Side-chain swaps in a nanobody against a clostridial DUF5348 protein

The target is a DUF5348 domain-containing protein from Clostridia, and the sequence used here may be a single domain of it. Its binding site combines strands and loops, with both hydrophobic and charged side chains. All structures and effects on binding described here are inferred by computation, not observed in experiments.

Target sequence: MREGRLGYNSSNRRYGILSSDLWIDTGLHCGECLQILMDGKWVQTRMEMDAARNWYLVGTPYRGDLEYIQARI

Starting nanobody: AVQLQASGGGFVQPGGSLRLSCAASGFTFSIYIMGWFRQAPGKEREFVSAILAVGGITRYADSVKGRFTISRDNSKNTVYLQMNSLRAEDTATYYCAASDVGFYNSPSGVLYWGQGTQVTVSS

The two are predicted to dock like this:
Amino acid sequence: MREGRLGYNSSNRRYGILSSDLWIDTGLHCGECLQILMDGKWVQTRMEMDAARNWYLVGTPYRGDLEYIQARI
Amino acid sequence: AVQLQASGGGFVQPGGSLRLSCAASGFTFSIYIMGWFRQAPGKEREFVSAILAVGGITRYADSVKGRFTISRDNSKNTVYLQMNSLRAEDTATYYCAASDVGFYNSPSGVLYWGQGTQVTVSS
Repeated sequence: MREGRLGYNSSNRRYGILSSDLWIDTGLHCGECLQILMDGKWVQTRMEMDAARNWYLVGTPYRGDLEYIQARI
Repeated sequence: AVQLQASGGGFVQPGGSLRLSCAASGFTFSIYIMGWFRQAPGKEREFVSAILAVGGITRYADSVKGRFTISRDNSKNTVYLQMNSLRAEDTATYYCAASDVGFYNSPSGVLYWGQGTQVTVSS
């Protein structure tokens, strides 16, 4: 799995994954699955967008600002 | 139609215990954040606890940490709140809450509310 942090990519308006400041994914699409680090463990979630055009991670409290969440694909 | 049916409230002495249950229907329970809020008379509804759909991750208000335990049983579509070491300040109506995202400590993010169950802690 490729690991990094979520970062907002303004060129495509999506959250991608950065490792050492390099894009390893330039932007996830709606419906794409990823793992995020929560409470010291990797949990499976899914990237989605709500009707107000906020990105969110299904089943988690994360909506809107997803910067720096540790992620892997 | 979505239903959240909370139960298990009652009268208890300080230091006692109660277990609240909330049976859910009308949505895919396994992908929803479930939680509890409470409201005392004359106060705003406040966050008590949440359990995420992912990883068994739980969250608690500072005032209940170490005393309350949230859990879920996806096979029964039910969320629980085990309340130990109850205090007079825990007296409130307790509301079951559900959302697919983002209601950690804010009632504004809740999609579905239950009708509530009364908890009264008095000697």

Residues are numbered sequentially along each chain, not by an antibody scheme. At the start, the binder's loops CDR1, CDR2 and CDR3 gather around the target loop containing Gly59, Thr60 and Pro61, and CDR2 also reaches target Met38, Asp39, Lys41 and Val43. Each step makes a swap in the binder and is judged against the current lead, the best design up to that point.

The first step is R59T, in CDR2, and predicted affinity is lower. Binder Arg59 forms a salt bridge with target Asp39, which a short, neutral threonine cannot replace. The variant has no reliable modelled pose, so blaming the lost bridge is an inference. The starting design remains the current lead.

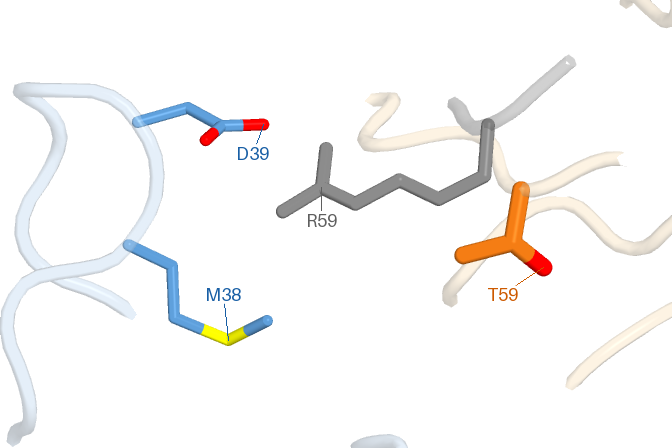
R59T beside target Met38 and Asp39, with the old side chain in gray, the new one in orange and target residues in blue. Each close-up shows one of several predicted models, with close polar atoms joined by dashes; the text goes by what most predictions agree on, which may be fewer bonds.

V101G, in CDR3, is predicted to strengthen binding. Valine rests against target Tyr56 and Arg63, whereas glycine hydrogen-bonds to Arg63 through its backbone. Binder Asp100 gains a salt bridge with that arginine and binder Tyr104 settles on target Pro61, although binder Val54 leaves target Gly59. Removing a branched side chain plausibly lets CDR3 fit more closely. This variant becomes the current lead.

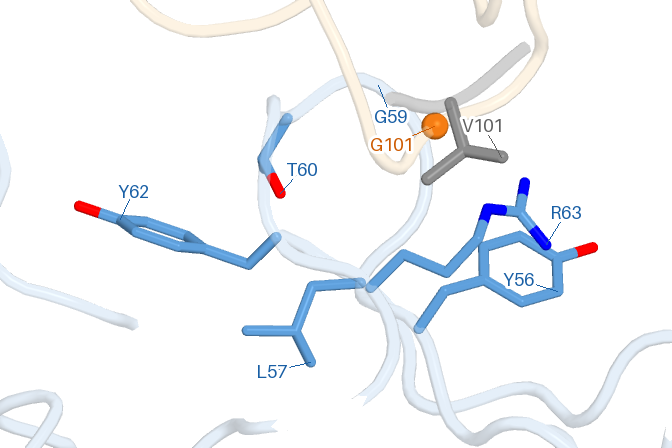
V101G with target Tyr56, Gly59, Thr60 and Arg63.

With V54I, in CDR2, the nanobody is much less likely to bind, by the model. Valine sits against target Val43 and Thr60. Isoleucine is only one carbon larger, yet the variant cannot be placed with confidence, which suggests there is little spare room. Valine stays.

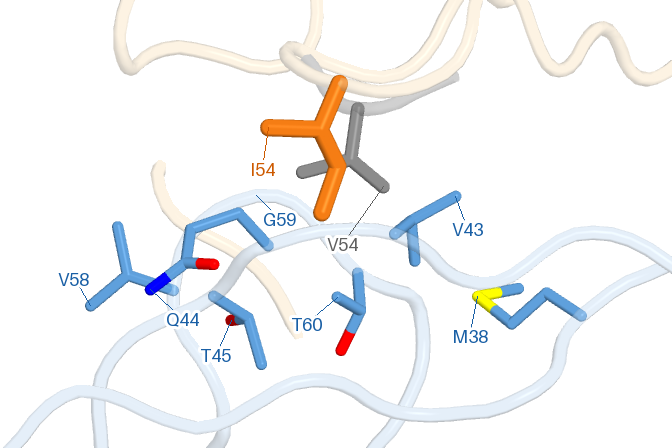
V54I among target Met38, Val43, Gly59 and Thr60.

F103K, in CDR3, makes predicted affinity much higher. Phenylalanine only grazes target Pro61, and lysine has no lasting partner. Elsewhere, binder Ile33, Val54 and Ile57 pick up packing with target Pro61, Gly59 and Asp39 respectively, while binder Asp100, Gly101 and Gly102 lose backbone hydrogen bonds to the target. Lysine may suit an exposed position better than a greasy ring does, but these mixed contacts do not explain so large a gain. The swap is carried forward.

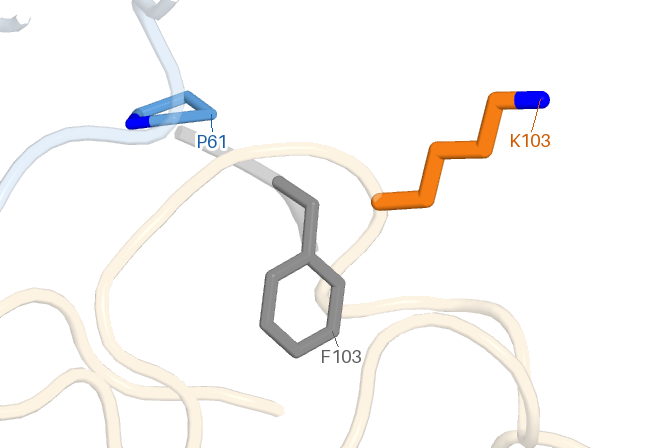
F103K near target Pro61.

I57T, in CDR2, is predicted to weaken binding greatly. Isoleucine lies across target Met38, Asp39 and Lys41, and with threonine no dependable pose emerges. Methionine and the carbon stem of lysine offer a hydrophobic surface, which the smaller, more polar threonine probably covers poorly. The current lead is unchanged.

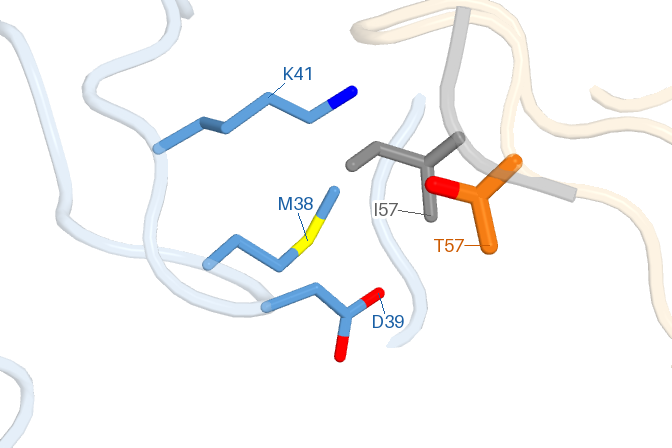
I57T with target Met38, Asp39 and Lys41.

After I31R, in CDR1, predicted affinity is lower. Both side chains lean on target Val58, but arginine brings a positive charge close to target Arg46. The CDR3 backbone hydrogen bonds return, while binder Ile33, Leu52 and Val54 each shed some packing. Charge repulsion is the likeliest cost, and the swap is dropped.

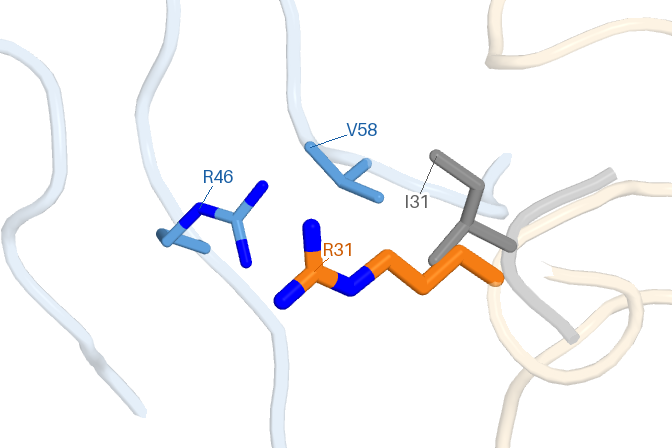
I31R with target Arg46 and Val58.

G109Q, in CDR3, gives a design more likely to bind, by the model. Glycine makes no persistent contact, and glutamine merely brushes target Arg63. However, binder Asp100 now packs against target Tyr56, hydrogen-bonds to it and recovers its backbone bond with target Gly59. Binder Ile33, Leu52 and Val54 give up some packing. The benefit may be indirect, arising from the shape of CDR3. Gln109 joins the current lead.

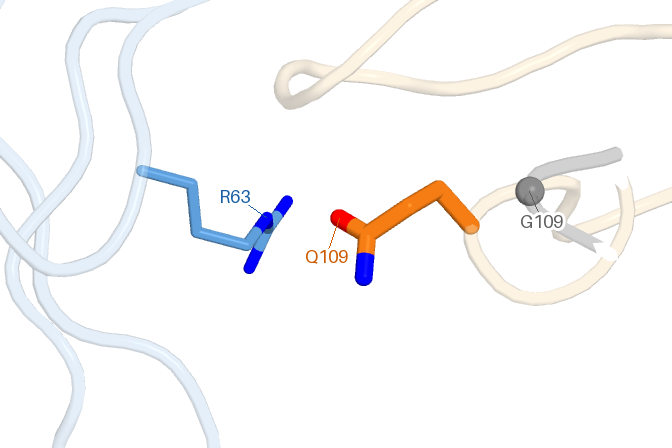
G109Q near target Arg63.

R59N, in CDR2, leaves predicted affinity much lower. The salt bridge to target Asp39 disappears, and asparagine finds nothing steady to hold. Binder Ile57 also slips off target Lys41, though binder Val54 regains target Gly59. Like threonine, asparagine seems to lack the reach and charge needed here, so arginine stays.

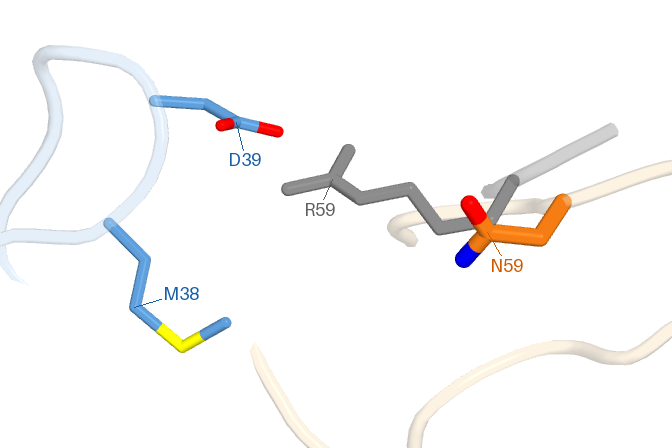
R59N beside target Met38 and Asp39.

G101D, in CDR3, is predicted to weaken binding sharply. In the current lead, the glycine backbone is again hydrogen-bonded to target Arg63. Aspartate instead presses on target Tyr56 and bonds to the backbone of target Gly59. Binder Asp100 loses its hold on that tyrosine, and CDR2 packing shifts. The new side chain appears to compete with its neighbour, whose negative charge it shares. Glycine is kept.

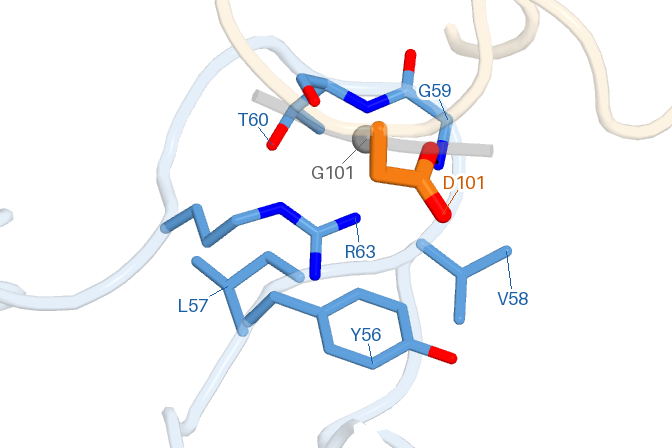
G101D among target Tyr56, Gly59 and Arg63.

With I57R, in CDR2, predicted affinity is far lower. Isoleucine covers target Met38 and Lys41, while the arginine variant has no trustworthy pose. A positive charge near that lysine may add a penalty, but the reading that also fits threonine is that this position needs hydrophobic packing. Isoleucine remains.

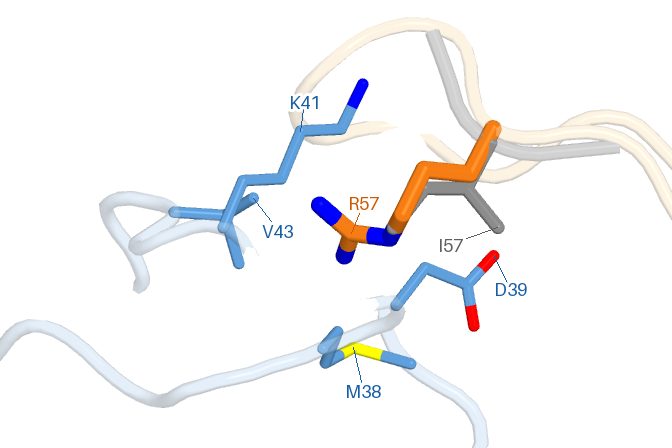
I57R laid onto the earlier design's pose, with target Met38, Asp39, Lys41 and Val43.

G102L, in CDR3, makes the nanobody much less likely to bind, by the model. Glycine forms a backbone-to-backbone hydrogen bond with target Thr60, whereas leucine only skims target Pro61 and Arg63. Binder Asp100 loses target Tyr56 and Gly59, and extra packing from CDR1 and CDR2 does not compensate. Glycine probably allows a close backbone approach that leucine obstructs. The swap is set aside.

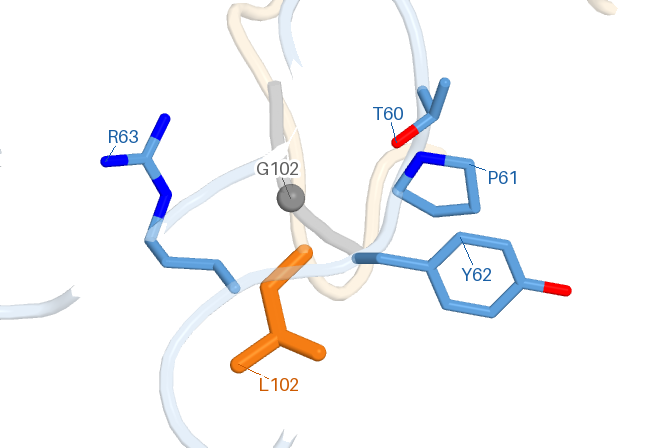
G102L with target Thr60, Pro61, Tyr62 and Arg63.

L52N, in CDR2, is predicted to weaken binding by a wide margin. Leucine spans target Met38 and Pro61, both nonpolar, and the asparagine variant finds no convincing position on the target. Because the two side chains are broadly similar in shape, polarity is the likely problem. Leucine stays.

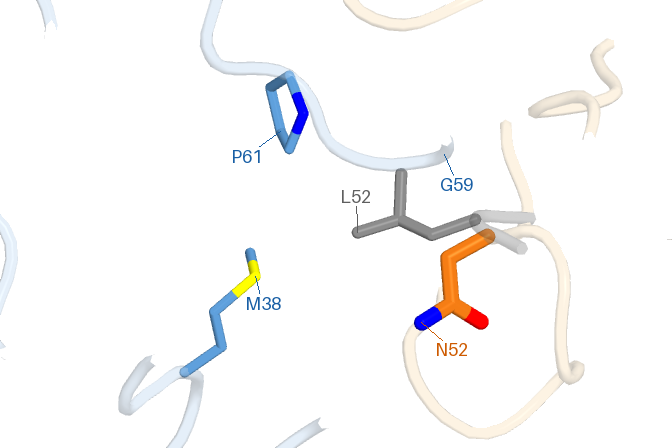
L52N laid onto the earlier design's pose, with target Met38, Gly59 and Pro61.

For I33T, in CDR1, predicted affinity is much lower. Isoleucine rests on target Gly59 and Thr60, and with threonine the pose becomes uncertain. A target glycine leaves its backbone open to close packing, and threonine may be too short and polar to provide it. The current lead stands.

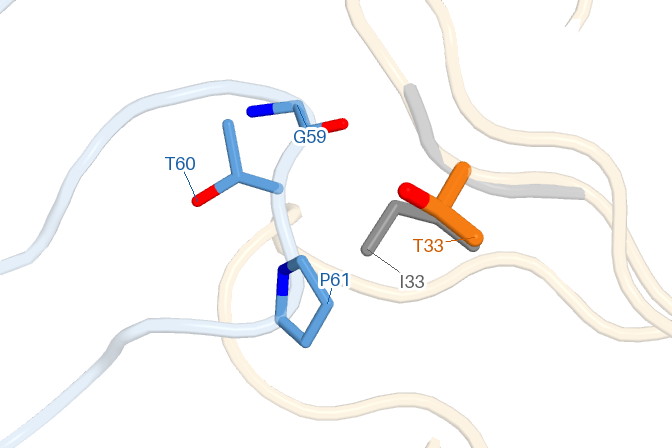
I33T beside target Gly59, Thr60 and Pro61.

G101Y, in CDR3, yields a design far less likely to bind, by the model. In place of glycine's backbone bond to target Arg63, tyrosine hydrogen-bonds to target Asp50 and lies against target Asp50, Tyr56 and Arg63. Binder Gln109 and CDR2 gain contacts too. Yet binder Asp100 loses both target Tyr56 and its salt bridge with target Arg63. Valine, aspartate and tyrosine at position 101 all touch target Tyr56 and leave binder Asp100 less engaged, suggesting that a side chain here costs more than its own contacts repay. Glycine is retained.

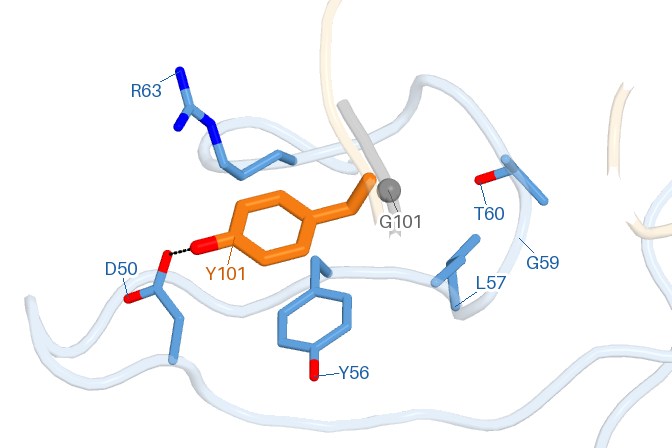
G101Y among target Asp50, Tyr56 and Arg63.

R59Y, in CDR2, is predicted to weaken binding greatly. The salt bridge with target Asp39 gives way to glancing contact with target Met38 and Pro61, and binder Ile57 loses target Lys41. Alongside threonine and asparagine, this result suggests that neither polarity nor bulk substitutes for the positive charge. Arginine remains.

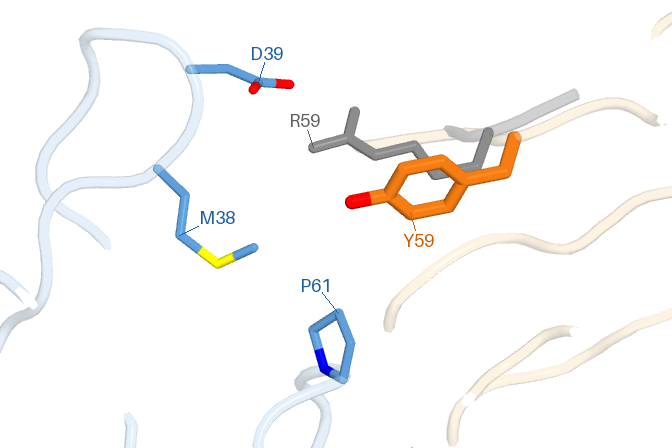
R59Y with target Met38, Asp39 and Pro61.

With Y104T, in CDR3, predicted affinity is about the same. Tyrosine packs against target Pro61, which threonine hardly reaches, but binder Lys103 gains a backbone hydrogen bond with that proline. The loss and the gain may roughly cancel. The current lead keeps its tyrosine.

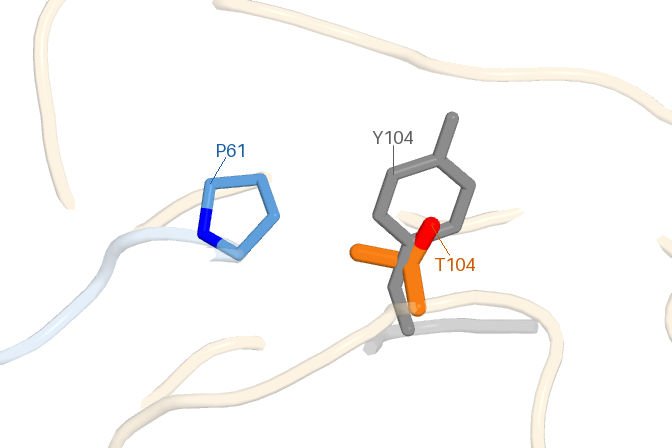
Y104T near target Pro61.

V54I, now in a binder carrying Lys103 and Gln109, makes predicted affinity much lower. This time the variant has a pose, in which isoleucine meets target Val43 and Thr60 just as valine does. Binder Ile57 loses target Lys41, while binder Lys103 gains a backbone bond with target Pro61. Extra bulk may nudge CDR2 out of place, though the contacts hardly account for the size of the drop. Valine stays.

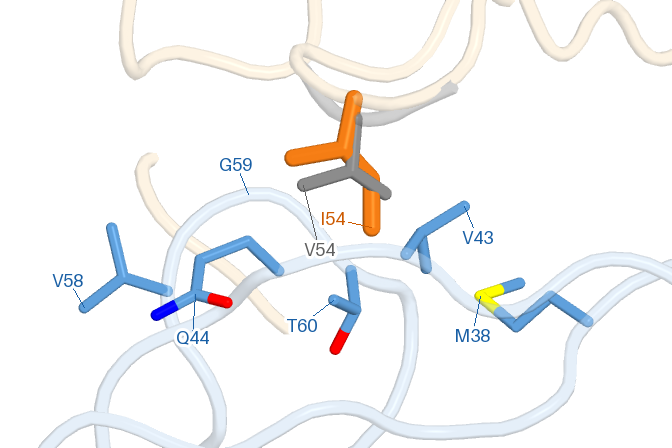
V54I with target Met38, Val43, Val58 and Thr60.

I31D, in CDR1, is predicted to strengthen binding. Aspartate preserves isoleucine's packing against target Val58 and adds a salt bridge with target Arg46, with no contact changes elsewhere. At this position a negative side chain ranks above a neutral one, and a neutral one above a positive one, which points to charge complementarity. The swap enters the current lead.

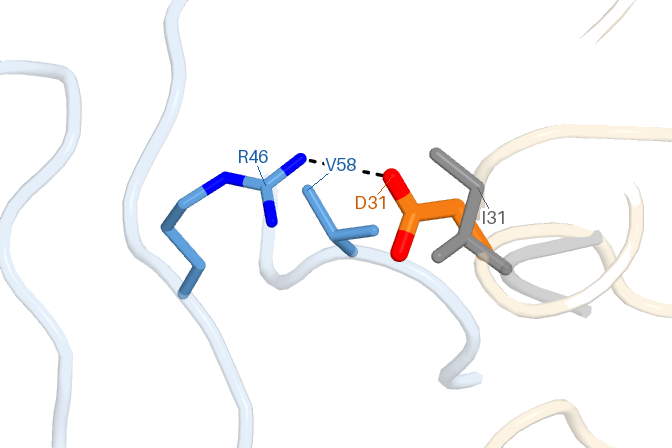
I31D with target Arg46 and Val58.

The best design overall carries I31D, V101G, F103K and G109Q. Its predicted affinity is much higher than that of the starting nanobody, and its interface is modelled with confidence.

Final nanobody: AVQLQASGGGFVQPGGSLRLSCAASGFTFSDYIMGWFRQAPGKEREFVSAILAVGGITRYADSVKGRFTISRDNSKNTVYLQMNSLRAEDTATYYCAASDGGKYNSPSQVLYWGQGTQVTVSS

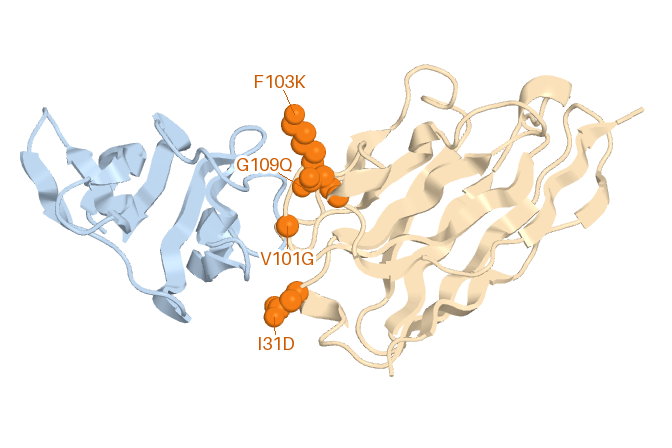
The whole final complex, with the target in pale blue, the binder in pale orange and the side chains that differ from the start as orange spheres.

Against this target, the predictions favor a closely fitted hydrophobic core. Binder Ile33, Leu52, Val54 and Ile57 cover target Met38, Lys41, Val43 and the stretch from Gly59 to Pro61. The polar or charged replacements tried at binder positions 33, 52 and 57 are strongly disfavored, as is the slightly larger isoleucine at 54. Around that core, the predictions favor opposite charges, pairing binder Asp31, Arg59 and Asp100 with target Arg46, Asp39 and Arg63 respectively, although the role of Asp100 is inferred without a swap of its own.

In CDR3, they favor glycine at 101 and 102, where the backbone itself bonds to the target. Lysine at 103 and glutamine at 109 are also preferred, for less clear reasons, and 104 accepts either tyrosine or threonine. By the model, a binder should avoid a positive charge at 31, a neutral residue at 59, and side chains at 101 or 102 that make contacts at the expense of its own Asp100.